Tyrosine was the most distinctive residue of the site, recurring among acidic side chains along the helical repeats of the target, a tryptophan repeat gene family protein.

Target sequence: MNIGYEKPMTENFIRKNQDEVDWNYISKYQKFSEDFIREFKNKVDWIYISAYQNLSEKFIREFQDKVDWYNISAYQNLSEKFIREFQDKVDWDNISIYQKLSEDFIREFQDNVDWDYISEHQTLSEVFIREFQDKLYNGIH

The starting design was an 83-residue minibinder with two helices: NSEELRDMEVELFYLIKEIRKMIKEVRMRIRRVMREMEENGSSEELEEELEELMKELQEYKEALKRVEERLEEVEKMWRELKQ

Predicted complex (target, then binder):
């Protein structure tokens, strides 16, 4: 159990000891290749995989029914094209807080984003702020 | 014991989501009261409602901060398991 605290265990070591390792712990603290996650898709902790592993959009799409979309939206770097494709699965509060969004994308999804979080967390031009001042105006943060 | 810590952490993630929802609802109510005061003039009833909503908002913000602090405690417990 403590064998990974100083150095990560190799994937081959984990494979050899798969019934003894703490899958919640290593999902949280070990970095895995996507092939390794795929091999152990029924043992890994998908909540922690979604938060702490660096996942490609192709991999997320492959496992869209296993990943945790709250954590994907918060912790993975997502392209606007990918967010658009999965607009009904992403967590729009986490998208508004954690993803870097272009002004055109915010305009396109103005009914999905949280305008208080957009105001707090996104970098907006003065022109855009003036255009959307009715949505951005308040002082209650 | 890692399952227990995982369950605690997942519950805290859920709680953050719920508190954010409550903050959003209170902010909407504050905006409605402020809009009414701007359009129709202030009254003692509107000022009392706004004061109560601002207090409620502050309570939710403090609750969110406490949940974030509890997540740090859970992370500390995870590090202790690592030993």
């Amino acid at each position: 159990m403590n064998i990974g605290y100083e150095k990560p265990m190799t994937e081959n070591f984990i494979r050899k000891n798969q019934d003894e390792v703490d899958w919640n712990y290593i999902s949280k603290y070990q970095k895995f290749s996507e092939d390794f996650i795929r091999e152990f898709k029924n043992k890994v902790d998908w909540i922690y995989i979604s938060a702490y592993q660096n996942l490609s959009e192709k991999f997320i799409r492959e496992f869209q029914d296993k990943v945790d979309w709250y954590n994907i939206s918060a912790y993975q770097n997502l392209s606007e094209k990918f967010i658009r494709e999965f607009q009904d699965k992403v967590d729009w509060d986490n998208i508004s807080i954690y993803q870097k969004l272009s002004e055109d994308f915010i305009r396109e999804f103005q009914d999905n984003v949280d305008w208080d979080y957009i105001s707090e967390h996104q970098t907006l031009s003065e022109v855009f702020i003036r255009e959307f001042q009715d949505k951005l105006y308040n002082g209650i943060h | 014991n890692s399952e227990e810590l995982r369950d605690m952490e997942v519950e805290l993630f859920y709680l953050i989501k719920e508190i954010r929802k409550m903050i959003k609802e209170v902010r909407m109510r504050i905006r409605r009261v402020m809009r009414e005061m701007e359009e129709n003039g202030s009254s003692e009833e509107l000022e009392e409602e706004l004061e109560e909503l601002m207090k409620e908002l502050q309570e939710y913000k403090e609750a969110l901060k406490r949940v974030e602090e509890r997540l740090e405690e859970v992370e500390k417990m995870w590090r202790e398991l690592k030993q």

All structures and outcomes below reflect a computational prediction of the interface, and none was measured in a laboratory. Each mutant was made from, and compared with, the best design so far.

## Mutant 1: position 83

The variant with Q to D at position 83 was predicted to bind about as strongly as the start. Neither side chain at the binder's C-terminus made steady contact with the target, and the edit was dropped.

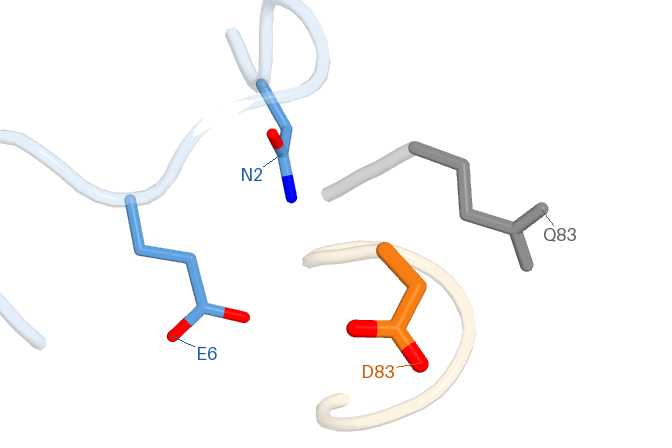
Q to D at position 83, with the old side chain gray, the new one orange, and target N2 and E6 blue. Each close-up shows one of several predicted models, with close polar atoms joined by dashes; the text counts only contacts that most of the models share.

## Mutant 2: position 34

M to I at position 34 yielded a binder expected to grip about as firmly. In helix 1, methionine only grazed target I140 and isoleucine made no lasting contact, so little was at stake. Methionine stayed.

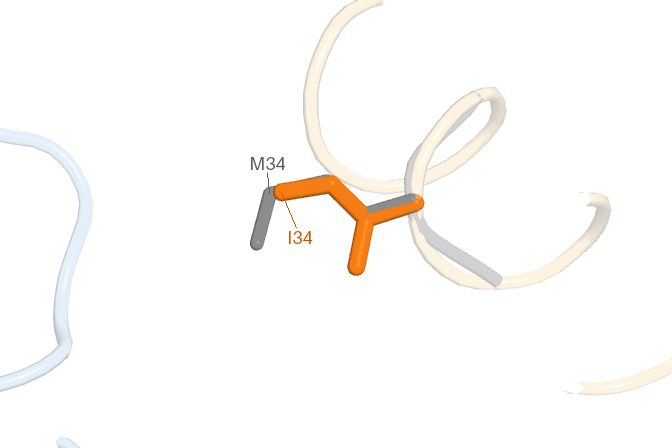
M to I at position 34, with the old binder overlaid on the new pose and no target residue close enough to draw.

## Mutant 3: position 9

Our model suggested that E to N at position 9 hindered recognition of the target. This helix 1 glutamate had formed a salt bridge with target K28, and both hydrogen-bonded to and rested against target Y48. The shorter, neutral asparagine left the binder without a reliable placement, suggesting that charge or reach mattered. The edit was rejected.

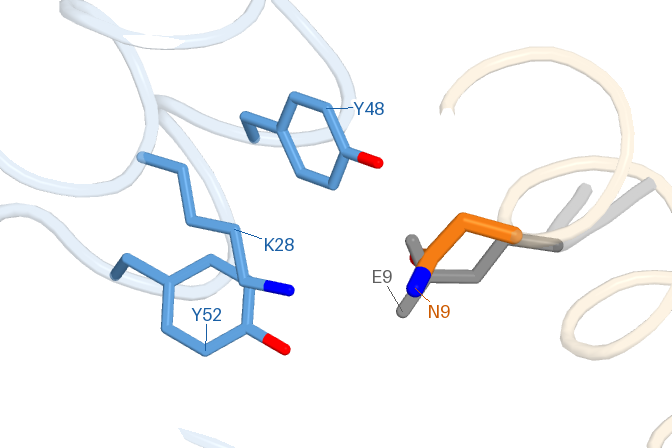
E to N at position 9, with target K28, Y48 and Y52.

## Mutant 4: position 3

The substitution of E to Y at position 3 was roughly neutral for predicted affinity. In helix 1, tyrosine lay against target N24, which glutamate had only brushed, and binder K61 gained packing with target H141. The extra contact brought no clear benefit, and glutamate stayed.

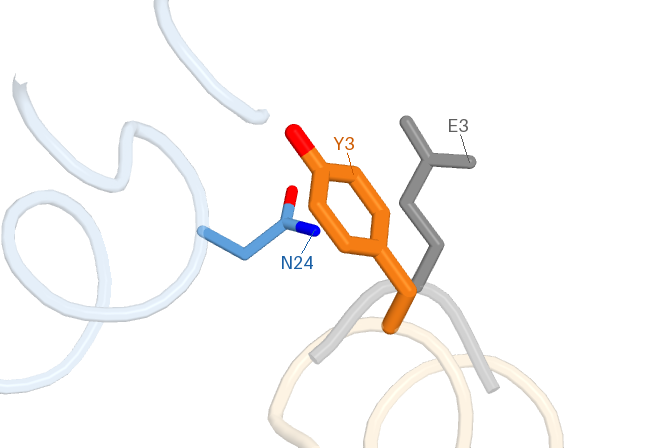
E to Y at position 3, beside target N24.

## Mutant 5: position 23

I to R at position 23, applied to this binder, yielded a tighter predicted complex. Isoleucine in helix 1 had made no steady target contact, whereas arginine hydrogen-bonded to target Y117. A long, positive side chain plausibly suited this acidic stretch of the target. The edit was carried forward.

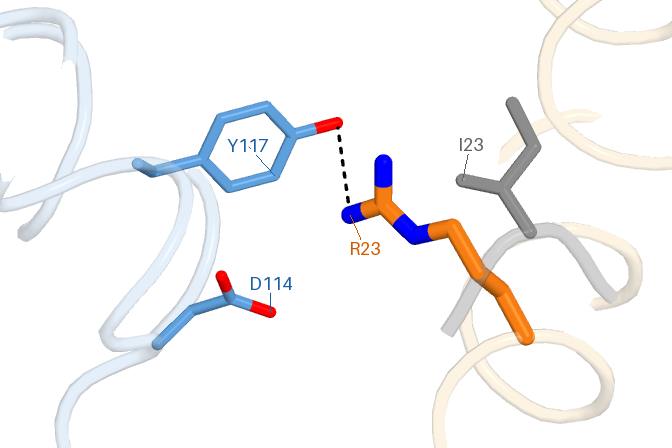
I to R at position 23, with target D114 and Y117.

## Mutant 6: position 24

The variant with K to R at position 24 was expected to bind about as strongly as the best design so far. Arginine preserved the salt bridge from helix 1 to target D93 and turned packing against target D114 into another. Lysine's charge apparently sufficed, and it was retained.

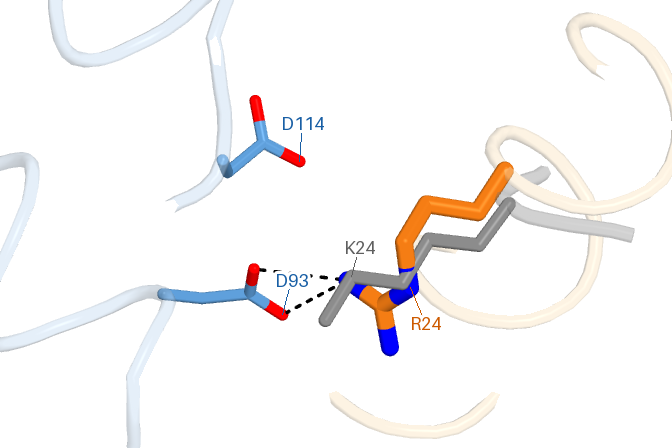
K to R at position 24, with target D93 and D114.

## Mutant 7: position 54

M to Q at position 54 left the modelled grip about as firm. Methionine in helix 2 had leaned on target I140, while glutamine only skimmed target G139, so that hydrophobic contact seemed dispensable. The edit was not kept.

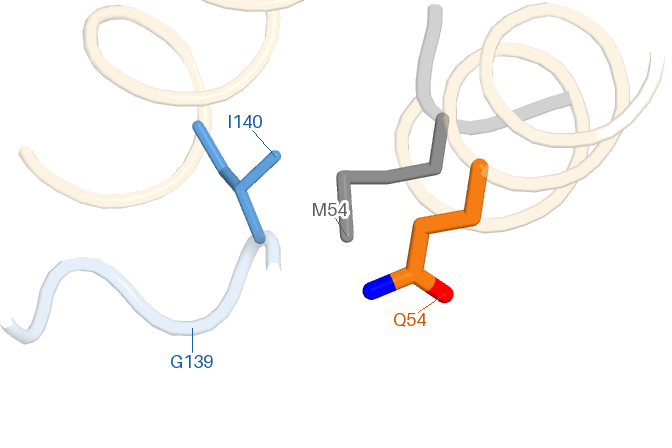
M to Q at position 54, with target G139 and I140.

## Mutant 8: position 54

Our model suggested that M to F at position 54 had little effect on recognition. Phenylalanine gave up the contact with target I140 without finding another, again implying a minor role for this position. Methionine remained.

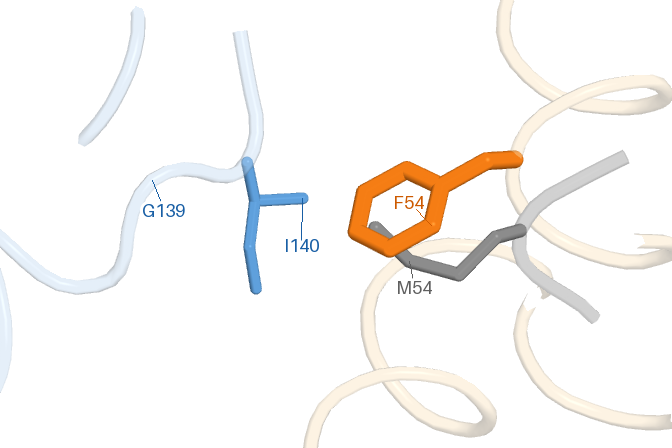
M to F at position 54, with target G139 and I140.

## Mutant 9: position 13

The substitution of F to Y at position 13 was about neutral for computed affinity. Either ring reached from helix 1 to target Y70. Binder V10 lost its packing with target I47, and binder K61 its hydrogen bond to the target H141 backbone, at no evident net cost. The edit was set aside.

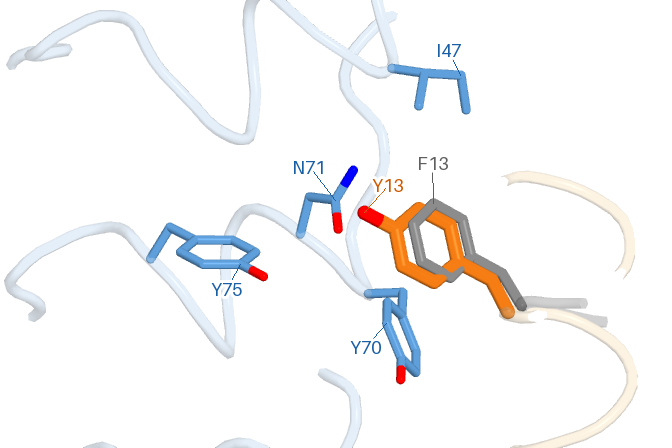
F to Y at position 13, with target I47, Y70, N71 and Y75.

## Mutant 10: position 79

R to H at position 79 yielded a binder predicted to be roughly equivalent to the best design so far. Both residues made only glancing contact from helix 2 with target Y29, and arginine stayed.

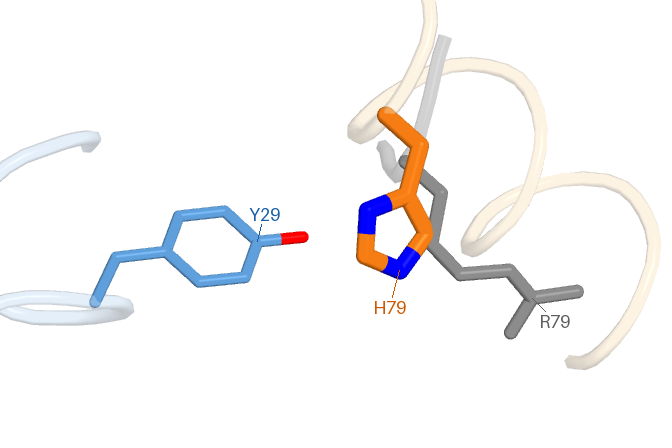
R to H at position 79, beside target Y29.

## Mutant 11: position 78

The variant with W to H at position 78 was predicted to bind less strongly. Tryptophan in helix 2 had nestled among target N24, Y25, K28, Y29 and Y48. Histidine kept the tyrosine contacts and hydrogen-bonded to Y48, but no longer reached N24 or K28.

Elsewhere, the salt bridge from binder E75 to target K28 disappeared, as did packing of binder F13 and R20 against target Y70 and D93, respectively. New hydrogen bonds to target Y29, Y52 and Y70 did not compensate, suggesting that the broad indole ring mattered. Tryptophan was retained.

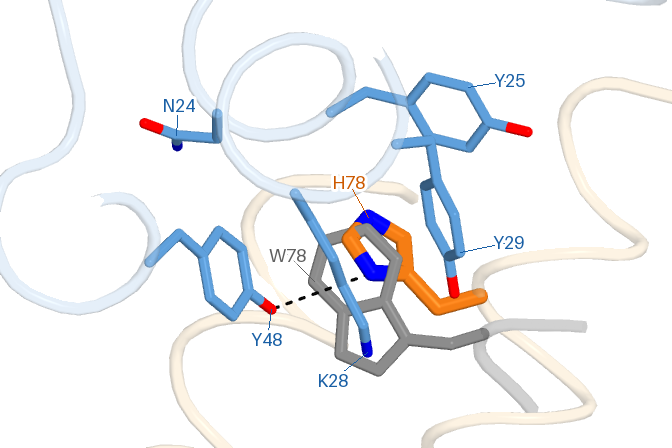
W to H at position 78, among target N24, Y25, K28, Y29 and Y48.

## Mutant 12: position 27

R to S at position 27 yielded a binder expected to grip more firmly. Arginine in helix 1 had formed salt bridges with target D114 and D116 and touched target I140; serine simply hydrogen-bonded to D116. Binder R23 exchanged its bond to target Y117 for a salt bridge with D116, while binder I30 and K61 lost contacts with the target's tail. Removing an arginine may have eased competition with R23, one turn away, for the same acidic patch. The edit was kept.

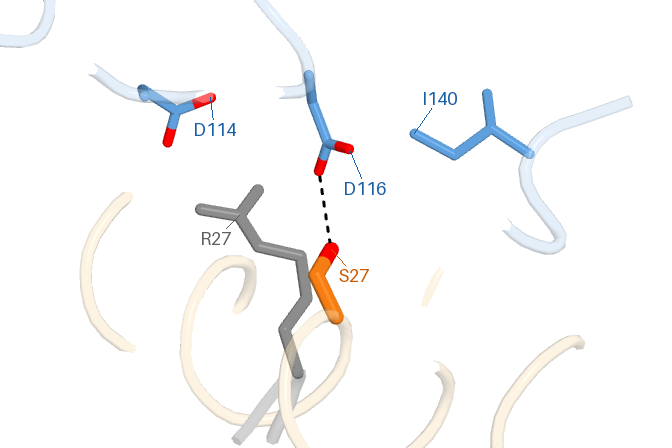
R to S at position 27, with target D114, D116 and I140.

## Mutant 13: position 82

Our model suggested that K to Y at position 82 enhanced recognition. Lysine in the binder's terminal loop had rested only against target Y25. Tyrosine contacted target Y5, D22 and Y25 and hydrogen-bonded to D22, while binder W78 gained contact with target N24. A ring with a hydroxyl probably suited this mix of aromatic and acidic residues. The edit was carried forward.

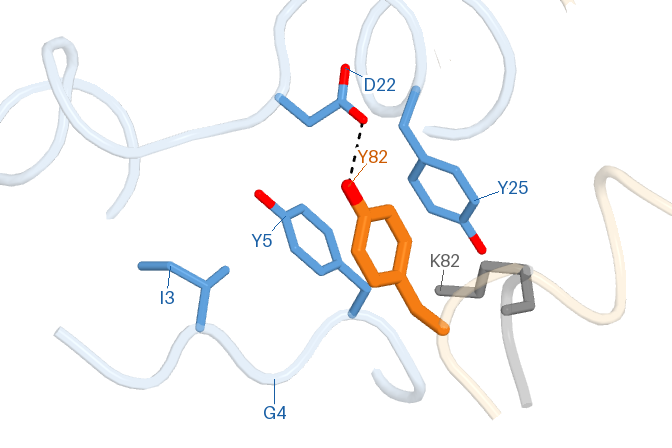
K to Y at position 82, with target residues including Y5, D22 and Y25.

## Mutant 14: position 34

The substitution of M to Y at position 34 left predicted affinity about level. Unlike methionine, tyrosine settled against target Y137 and N138, and binder S2 gained a hydrogen bond to target N24. The contacts did not explain the lack of improvement. The edit was dropped.

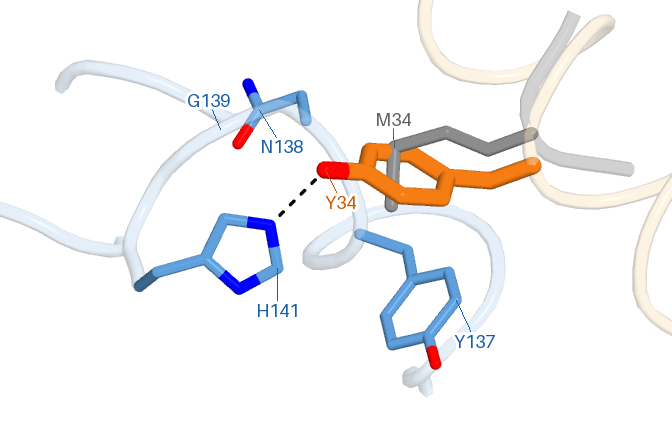
M to Y at position 34, with target Y137, N138, G139 and H141.

## Mutant 15: position 54

M to Q at position 54, applied to the updated binder, again yielded roughly equivalent predicted binding. Contact moved from target H141 to I140, and binder I30 met target N138. Such exchanges along the target's tail seemed to matter little, and methionine stayed.

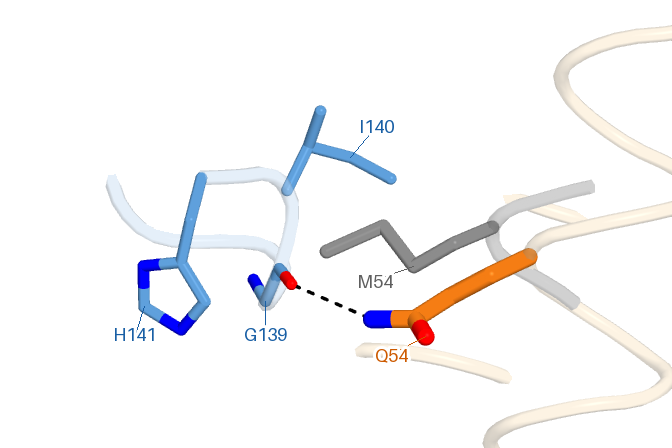
M to Q at position 54, with target G139, I140 and H141.

## Mutant 16: positions 9, 13 and 34

The variant combining E to D at position 9, F to Q at position 13 and M to L at position 34 was predicted to bind more strongly. Along helix 1, aspartate kept the hydrogen bond to target Y48 but lost the packing there and the salt bridge to target K28. Glutamine lay against target Y70 as phenylalanine had, and leucine reached target Y137 where methionine had lacked a steady partner.

No single edit could be credited, and contact with target Y137 had not helped mutant 14. Unlike the earlier asparagine, aspartate preserved the negative charge at position 9, perhaps explaining why it was tolerated. All three edits were kept.

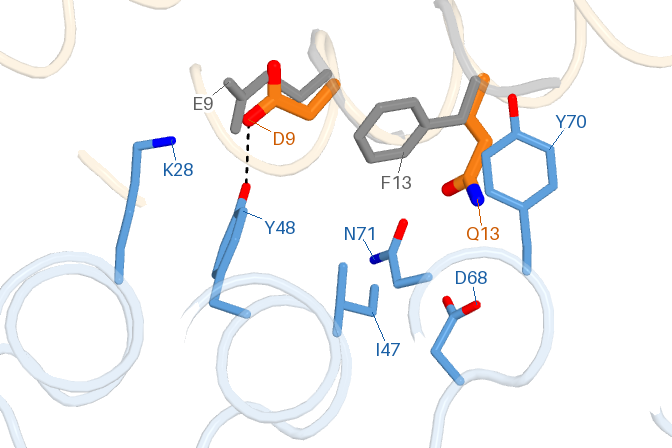
F to Q at position 13 and E to D at position 9, with target residues including K28, Y48 and Y70.

## Mutant 17: position 23

R to N at position 23 yielded a binder expected to grip far less firmly. Arginine had formed salt bridges with target D114 and D116, whereas asparagine made no steady contact. The binder shifted, gaining a salt bridge from its D9 to target K28 but losing the contact of its Q13 with target Y70, among other changes. R23 had probably anchored this end of the interface, especially with binder R27 gone. The edit was rejected.

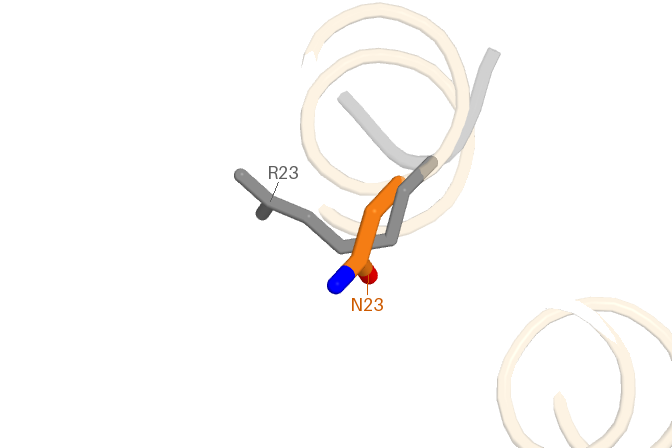
R to N at position 23, with the old binder overlaid on the new pose and no target residue near enough to show.

## Mutant 18: position 3

Our model suggested that E to Q at position 3 scarcely affected recognition. Both side chains hydrogen-bonded to target N24, so the charge appeared unnecessary. Binder R31 and M54 gained packing with target K135 and G139, respectively, without clear benefit. Glutamate stayed.

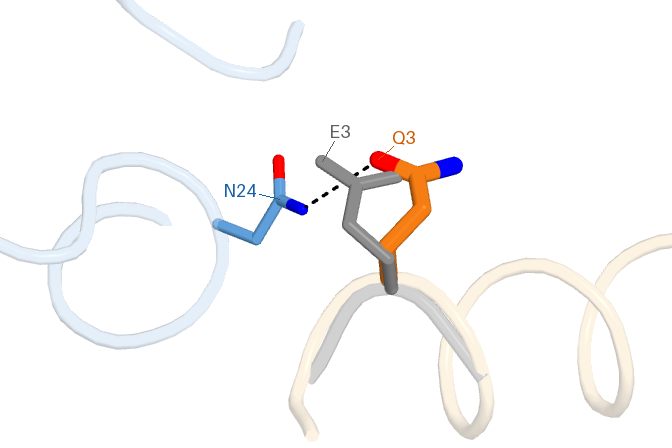
E to Q at position 3, beside target N24.

## The resulting design

Mutant 16 was the best overall, with far better predicted binding than the start and a confidently modelled interface. Its accumulated edits gave it D9, Q13, R23, S27, L34 and Y82.

Final sequence: NSEELRDMDVELQYLIKEIRKMRKEVSMRIRRVLREMEENGSSEELEEELEELMKELQEYKEALKRVEERLEEVEKMWRELYQ

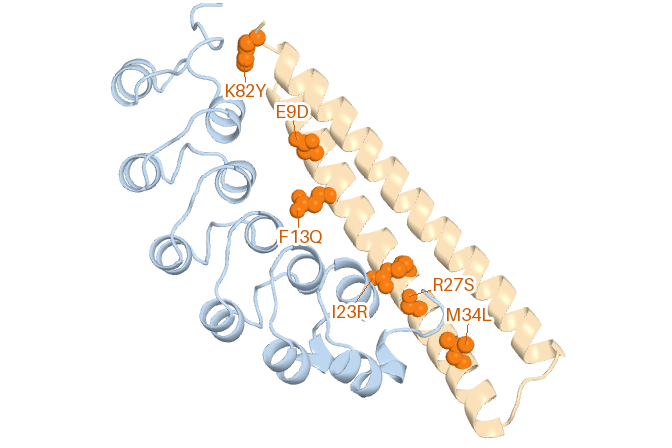
The final complex, with the target pale blue, the binder pale orange, and side chains that differ from the start as orange spheres.

## What the predictions favored

At the target's tyrosine-rich N-terminal end, the predictions favored large aromatics on the binder: tryptophan at position 78 against target Y25, Y29 and Y48, and tyrosine at position 82 beside target Y5, D22 and Y25. Nearby, they favored an acidic residue at binder position 9, hydrogen-bonded to target Y48. At the acidic patch of target D114 and D116, they favored a long, positive arginine at binder position 23, with a small, polar serine at position 27.

Binder R6, K24 and E75 formed salt bridges with target D45, D93 and K28, respectively, although no edit tested removing those charges. Single edits at binder positions 3, 13, 34, 54, 79 and 83 made little predicted difference, even when they added contacts. The changes the predictions argued against were a short, neutral asparagine at position 9, a smaller histidine ring at position 78 and, above all, loss of the arginine at position 23.